The target is a DUF1828 domain-containing protein from Caudoviricetes sp.

Target sequence: MMTQTNTSKLTEDWQYRLPYAASFDQVNDSCIRFHSSLPDIFDDEYTLLIKLQPTAYVITDQGYTIWNLQTKGFQFYRLDTLSKQRIKNFLNINQVVLSIANDELSKTVFTSKDVPGALNAVLSAMIKIVDVYHRNF

Starting nanobody, numbered sequentially along the chain: QVQLVESGGGLVQAGDSLRLSCAASGRTDSIYAMGWFRQAPGKERERVASIFLDDGITDYADSVKGRFTISRDNAKRTLYLQMNTLKPEDTAVYYCAAKAKGRKDYWGQGTQVTVSS

All structures and binding outcomes described here were estimated by computation, and none has been measured.

Trial 1 made the mutation p.Tyr32Ile in CDR1, where the binder's tyrosine lay against target Asn102 and hydrogen-bonded to its backbone. The modelled interface deteriorated. Isoleucine only grazed Asn102, and new contacts elsewhere, from binder Lys99 to target Asp103 and from binder Gly102 to target Ala101, did not compensate. A shorter side chain without a hydroxyl probably could not reach and hold this target loop. The starting design remained the running best.

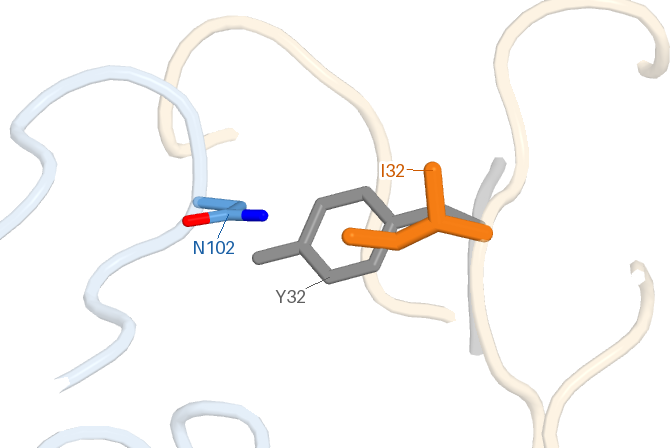
The p.Tyr32Ile mutation beside target Asn102, with the old side chain in gray, the new one in orange and the target in blue. Throughout, dashed lines are the polar contacts of just the one model drawn; only those that persist from model to model count as bonds in the text.

Trial 2 tested p.Ile57Asp in CDR2, at a residue that rested on Val27 and Cys31 in the target's strands. The variant ranked far lower and was dropped. It had no reliable docked position, so its contacts could not be read. Pressing a carboxylate against this nonpolar patch would likely cost both hydrophobic contact and the charged group's hydration.

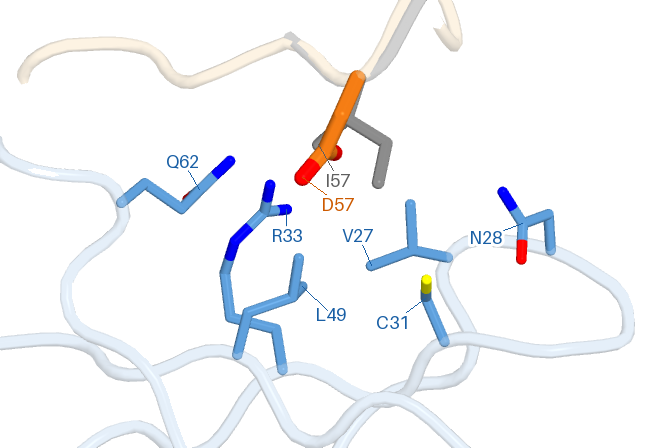
The p.Ile57Asp variant laid onto the earlier design's pose, near target Val27, Asn28, Cys31, Arg33, Leu49 and Gln62.

Trial 3, p.Tyr32Val, again replaced the tyrosine that met target Asn102. By the model, this variant was much less likely to bind, and it was discarded. No dependable complex emerged. Valine is even shorter than isoleucine and presumably supplied neither the ring's surface nor its hydrogen bond.

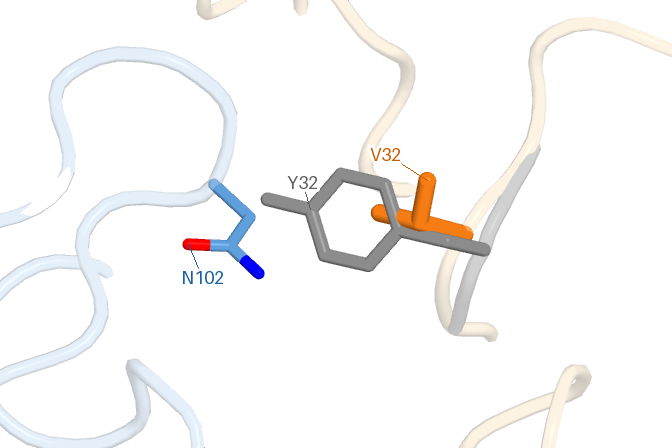
The p.Tyr32Val mutation with target Asn102.

In trial 4, p.Tyr32Leu put leucine in place of the same partner of target Asn102. The mutation was predicted to destabilize the complex severely, leaving the binder's placement uncertain. Hydrophobic bulk alone seemed insufficient here, although the contacts did not explain why leucine fared worse than isoleucine. Tyrosine stayed.

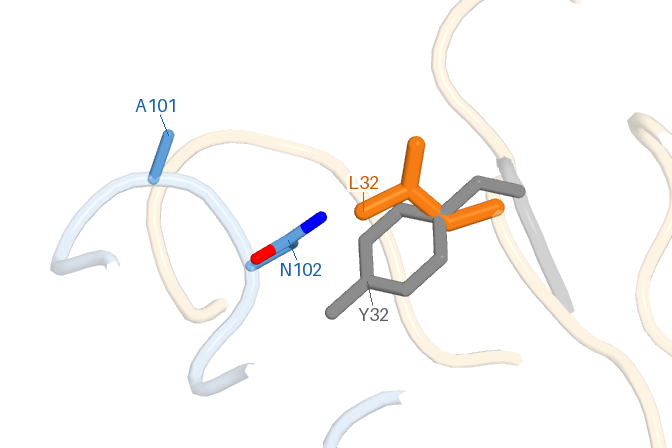
The p.Tyr32Leu mutation with target Ala101 and Asn102.

Trial 5 introduced p.Asp105Ala in CDR3, where the aspartate had only brushed Trp67 and Gln70 on a target helix. The modelled interface improved, and this became the running best. Alanine itself made just a faint contact with Gln70, but nearby binder Arg103 now lay against target Phe76 and formed a salt bridge with target Asp103. An unfavorable approach between binder Asp62 and target Glu45 also disappeared. The benefit was probably indirect, with removal of the negative charge freeing the arginine to engage the target.

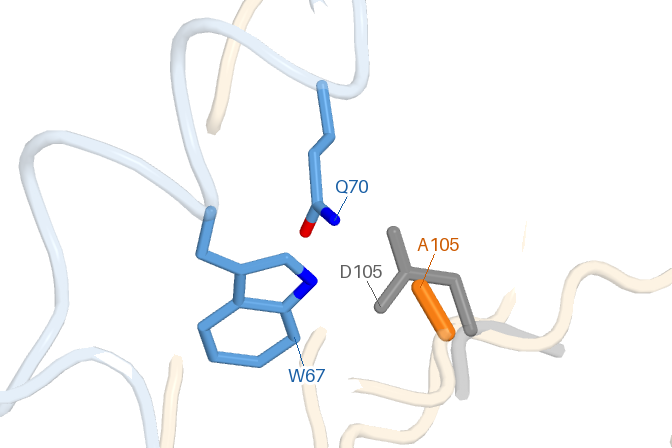
The p.Asp105Ala mutation with target Trp67 and Gln70.

Trial 6 applied p.Ser50Gly to that design, changing a CDR2 serine that hydrogen-bonded to target Tyr64 and sat against both Tyr64 and Trp67. The variant was expected to be a weaker binder and was not kept. Glycine scarcely reached Tyr64, while binder Arg47 lost its hydrogen bond to target Asn68 and binder Arg103 left target Phe76. Binder Asp59 gained a salt bridge with target Arg33, but binder Asp62 again neared target Glu45. The small serine side chain apparently helped seat the binder against the aromatic pair.

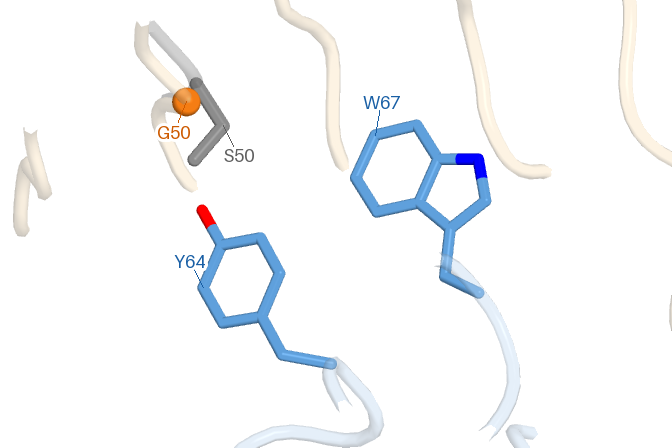
The p.Ser50Gly mutation with target Tyr64 and Trp67.

Trial 7 tried p.Tyr32Arg, exchanging the ring on target Asn102 for a long, positively charged side chain. It ranked far below the running best and was set aside, with no trustworthy binding geometry. Arginine has reach and can donate hydrogen bonds, so the result suggested that tyrosine's rigid shape mattered too.

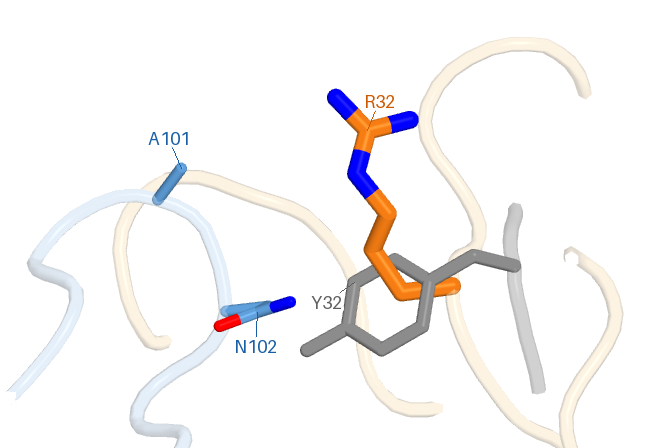
The p.Tyr32Arg mutation with target Ala101 and Asn102.

Trial 8 made p.Phe52His in CDR2, where phenylalanine contacted target Gln62 and Tyr64. This was predicted to stabilize the complex and was carried forward alongside p.Asp105Ala. Histidine kept both contacts and added hydrogen bonds to the Gln62 backbone and to Tyr64, although binder Asp62 moved close to target Glu45. A flat ring with polar nitrogens likely suited a site that offers both aromatic surface and hydrogen-bonding partners.

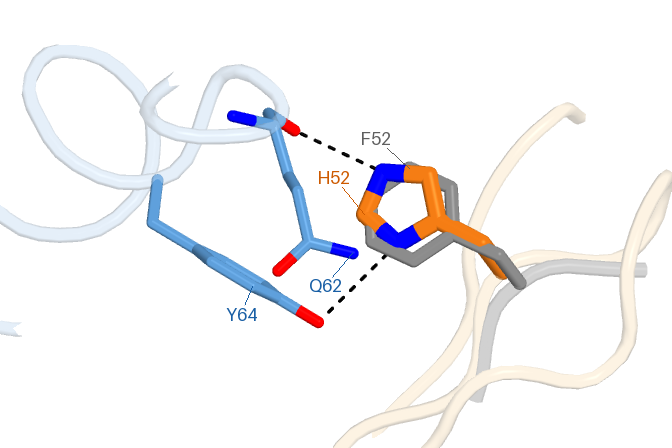
The p.Phe52His mutation with target Gln62 and Tyr64.

Trial 9 combined p.Ala33Glu/p.Ala97Ser. Binder Ala33 in CDR1 sat against target Trp67, which binder Ala97 in CDR3 touched only lightly. The modelled interface deteriorated sharply, and neither mutation was retained. The binder could not be placed with confidence. A large charged residue crowded against the tryptophan was a plausible cause, but the effects of the two mutations could not be separated.

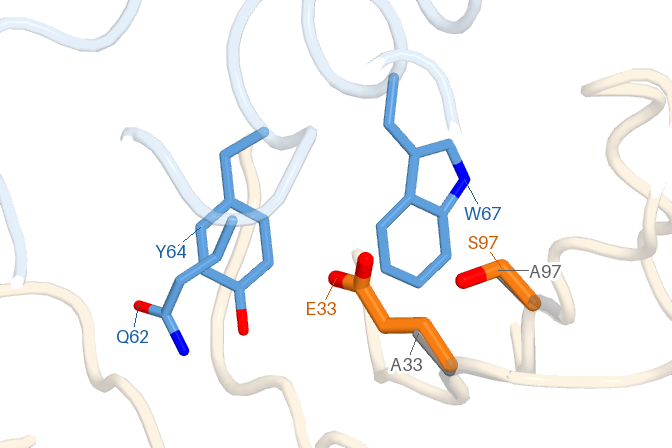
The p.Ala33Glu/p.Ala97Ser variant laid onto the earlier design's pose, near target Gln62, Tyr64 and Trp67.

Trial 10, p.Tyr32Gln, offered a neutral amide in place of the tyrosine bonded to the backbone of target Asn102. A much weaker binder was expected from this change, and the running best stood. Again the model found no convincing arrangement. Hydrogen-bonding ability without the ring appeared no more adequate than hydrophobicity without the hydroxyl.

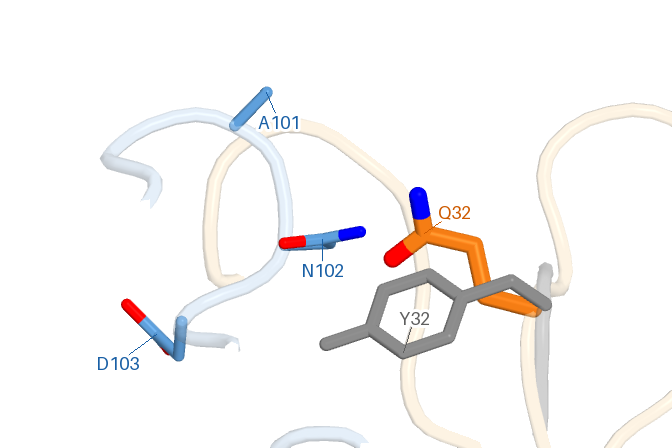
The p.Tyr32Gln mutation with target Ala101, Asn102 and Asp103.

Trial 11 tested p.Thr58Trp in CDR2, at a residue whose backbone hydrogen-bonded to target Arg33. The variant ranked lower and was dropped. The backbone bond survived, but the large ring found no target partner, and binder Arg47 lost contact with target Tyr64. The added bulk may have disturbed its surroundings, though the contacts did not show how.

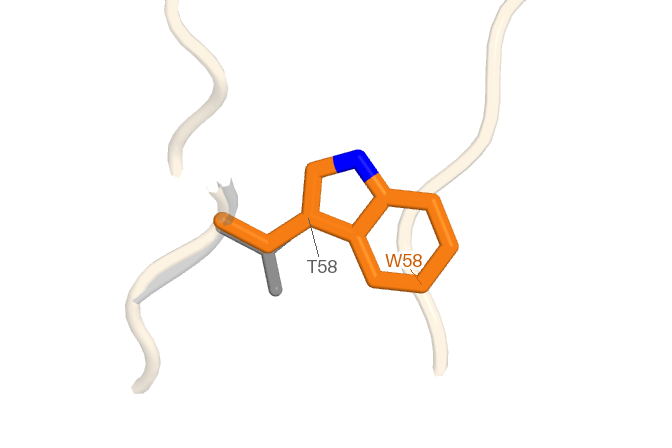
The p.Thr58Trp mutation, with no target residue close enough to be drawn.

Trial 12 introduced p.Asp55Ser in CDR2, where the aspartate made only glancing contact with target Lys51. By the model, the variant was more likely to bind, and it became the running best. Serine had no persistent target contact. Elsewhere, binder Asp59 formed a salt bridge with target Arg33, while binder His52 lost its hydrogen bond to target Tyr64. Removing one of the adjacent aspartates at binder positions 54 and 55 may have eased repulsion within the loop.

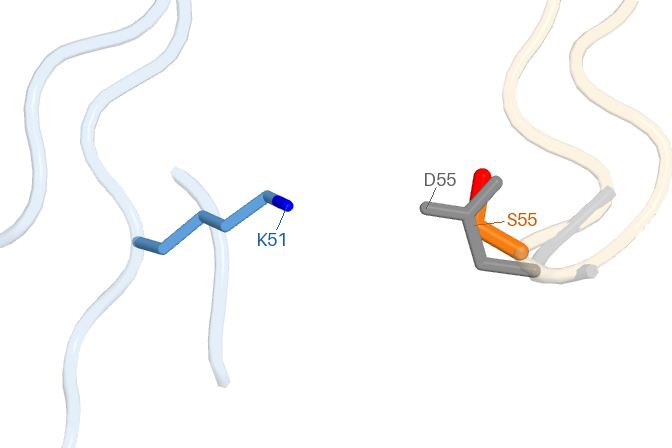
The p.Asp55Ser mutation with target Lys51.

Trial 13 repeated p.Tyr32Arg on the updated design, in which tyrosine still lay on target Asn102 and bonded to its backbone. The mutation was predicted to destabilize the complex greatly and was rejected. Arg32 held no lasting contact with the target, and the salt bridge from binder Asp59 to target Arg33 vanished, although binder Arg103 picked up target Ile100. The changes in CDR2 had apparently not reduced the dependence on tyrosine.

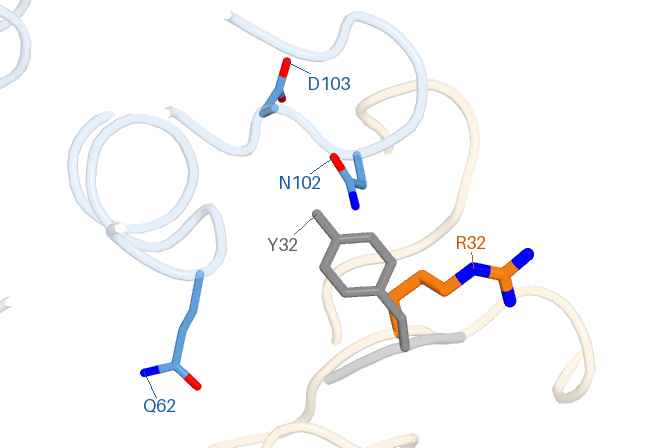
The p.Tyr32Arg mutation with target Gln62, Asn102 and Asp103.

Trial 14 paired p.Gly35Ile/p.Ile51Val. Binder Gly35 in CDR1 just reached target Trp67, and binder Ile51 in CDR2 just reached target Tyr64. The pair ranked far lower and was discarded, yielding no credible docked structure. Isoleucine may have overfilled the space beside Trp67, or valine may have loosened support for CDR2, but neither was tested alone.

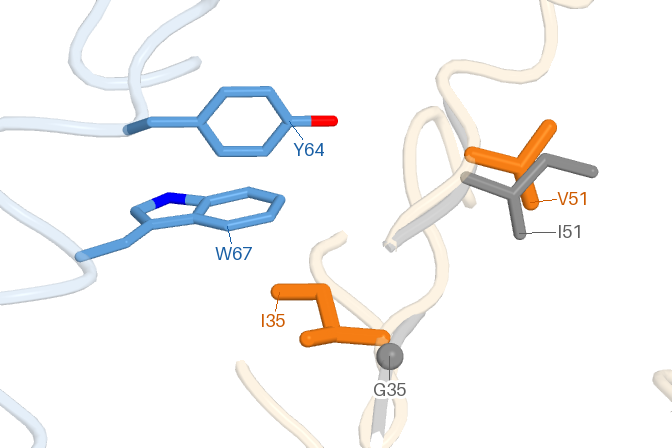
The p.Gly35Ile/p.Ile51Val mutations with target Tyr64 and Trp67.

Trial 15 made p.Ala33Gly, removing the CDR1 methyl group that rested on target Trp67. The modelled interface deteriorated markedly, so alanine stayed. Glycine hardly met the tryptophan, and binder Asp59 lost its salt bridge with target Arg33. The methyl probably filled a snug space and restrained the backbone next to binder Tyr32. A close fit would also be consistent with the outcome of the earlier variant containing Glu33.

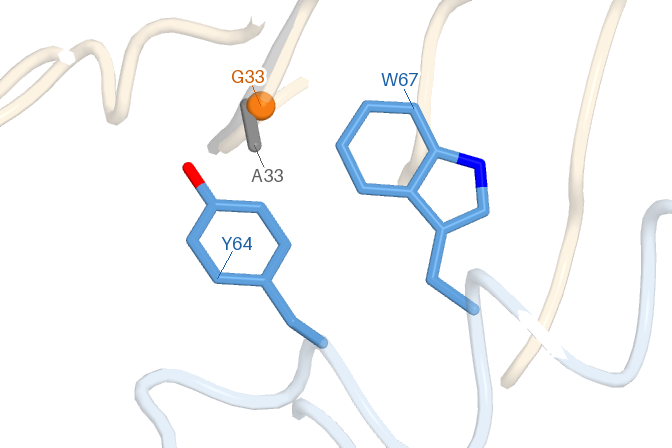
The p.Ala33Gly mutation with target Tyr64 and Trp67.

Trial 16 tested p.Asp54Ser/p.Ser55Asp, swapping neighboring CDR2 residues, neither of which had a steady target contact. The variant was expected to be a stronger binder and became the running best. The restored Asp55 formed a salt bridge with target Lys51 and a hydrogen bond to target Gln62, which Ser54 lightly touched. Binder Ala33 gained contact with target Tyr64 and the backbone of binder His52 hydrogen-bonded to it, while binder Asp59 lost its salt bridge with target Arg33. This design differed from that of trial 8 only by p.Asp54Ser. Together with trial 12, that suggested the loop did better with one aspartate than two, and best with it at position 55, within reach of the lysine.

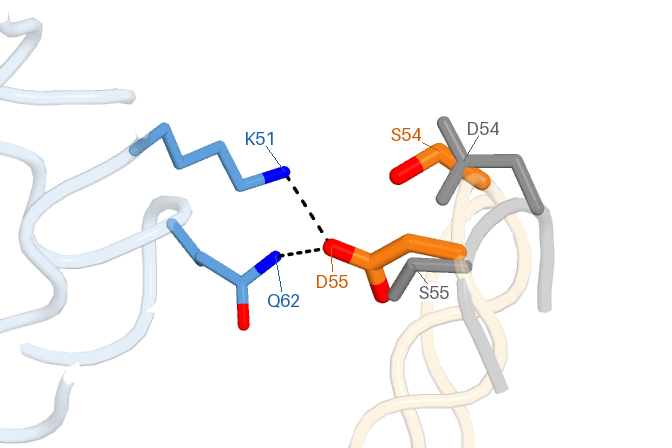
The p.Asp54Ser/p.Ser55Asp mutations with target Lys51 and Gln62.

The design from trial 16 was the best overall. Its net mutations were p.Phe52His/p.Asp54Ser/p.Asp105Ala, it ranked far higher than the start, and its interface was predicted with confidence.

Final sequence: QVQLVESGGGLVQAGDSLRLSCAASGRTDSIYAMGWFRQAPGKERERVASIHLSDGITDYADSVKGRFTISRDNAKRTLYLQMNTLKPEDTAVYYCAAKAKGRKAYWGQGTQVTVSS

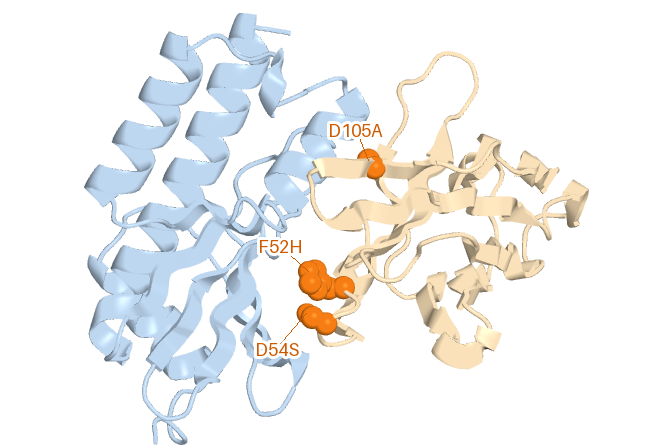
The whole final complex, with the target in pale blue, the binder in pale orange and the side chains that differ from the start as orange spheres.

The predictions favored a close fit around the target helix bearing Tyr64 and Trp67, with small side chains at binder positions 33 and 50, here alanine and serine, and a polar ring at 52, here histidine. On either side, they favored Tyr32 against target Asn102 and a hydrophobic residue at 57 against target Val27, Cys31 and Leu49. Tyrosine outranked every replacement tried, though no other aromatic was tested.

Charges were favored where they had partners: binder Asp55 with target Lys51, and binder Lys99 and Arg103 with target Asp103. Small neutral residues were preferred to the poorly engaged aspartates at binder positions 54 and 105. The framework also contributed, although its contacts were never tested by mutation. Binder Phe37 and Trp107 lay on target Thr71, binder Glu44 paired with target Lys72, and binder Arg47 met target Phe42 and Asp44. Binder Asp62 remained close to the like charge of target Asp44.

The predictions argued against nonaromatic residues at binder position 32, glycine at 33 or 50, aspartate at 57 and tryptophan at 58. With less certainty, since those mutations came in pairs, they also disfavored larger side chains at 33 or 35, next to target Trp67.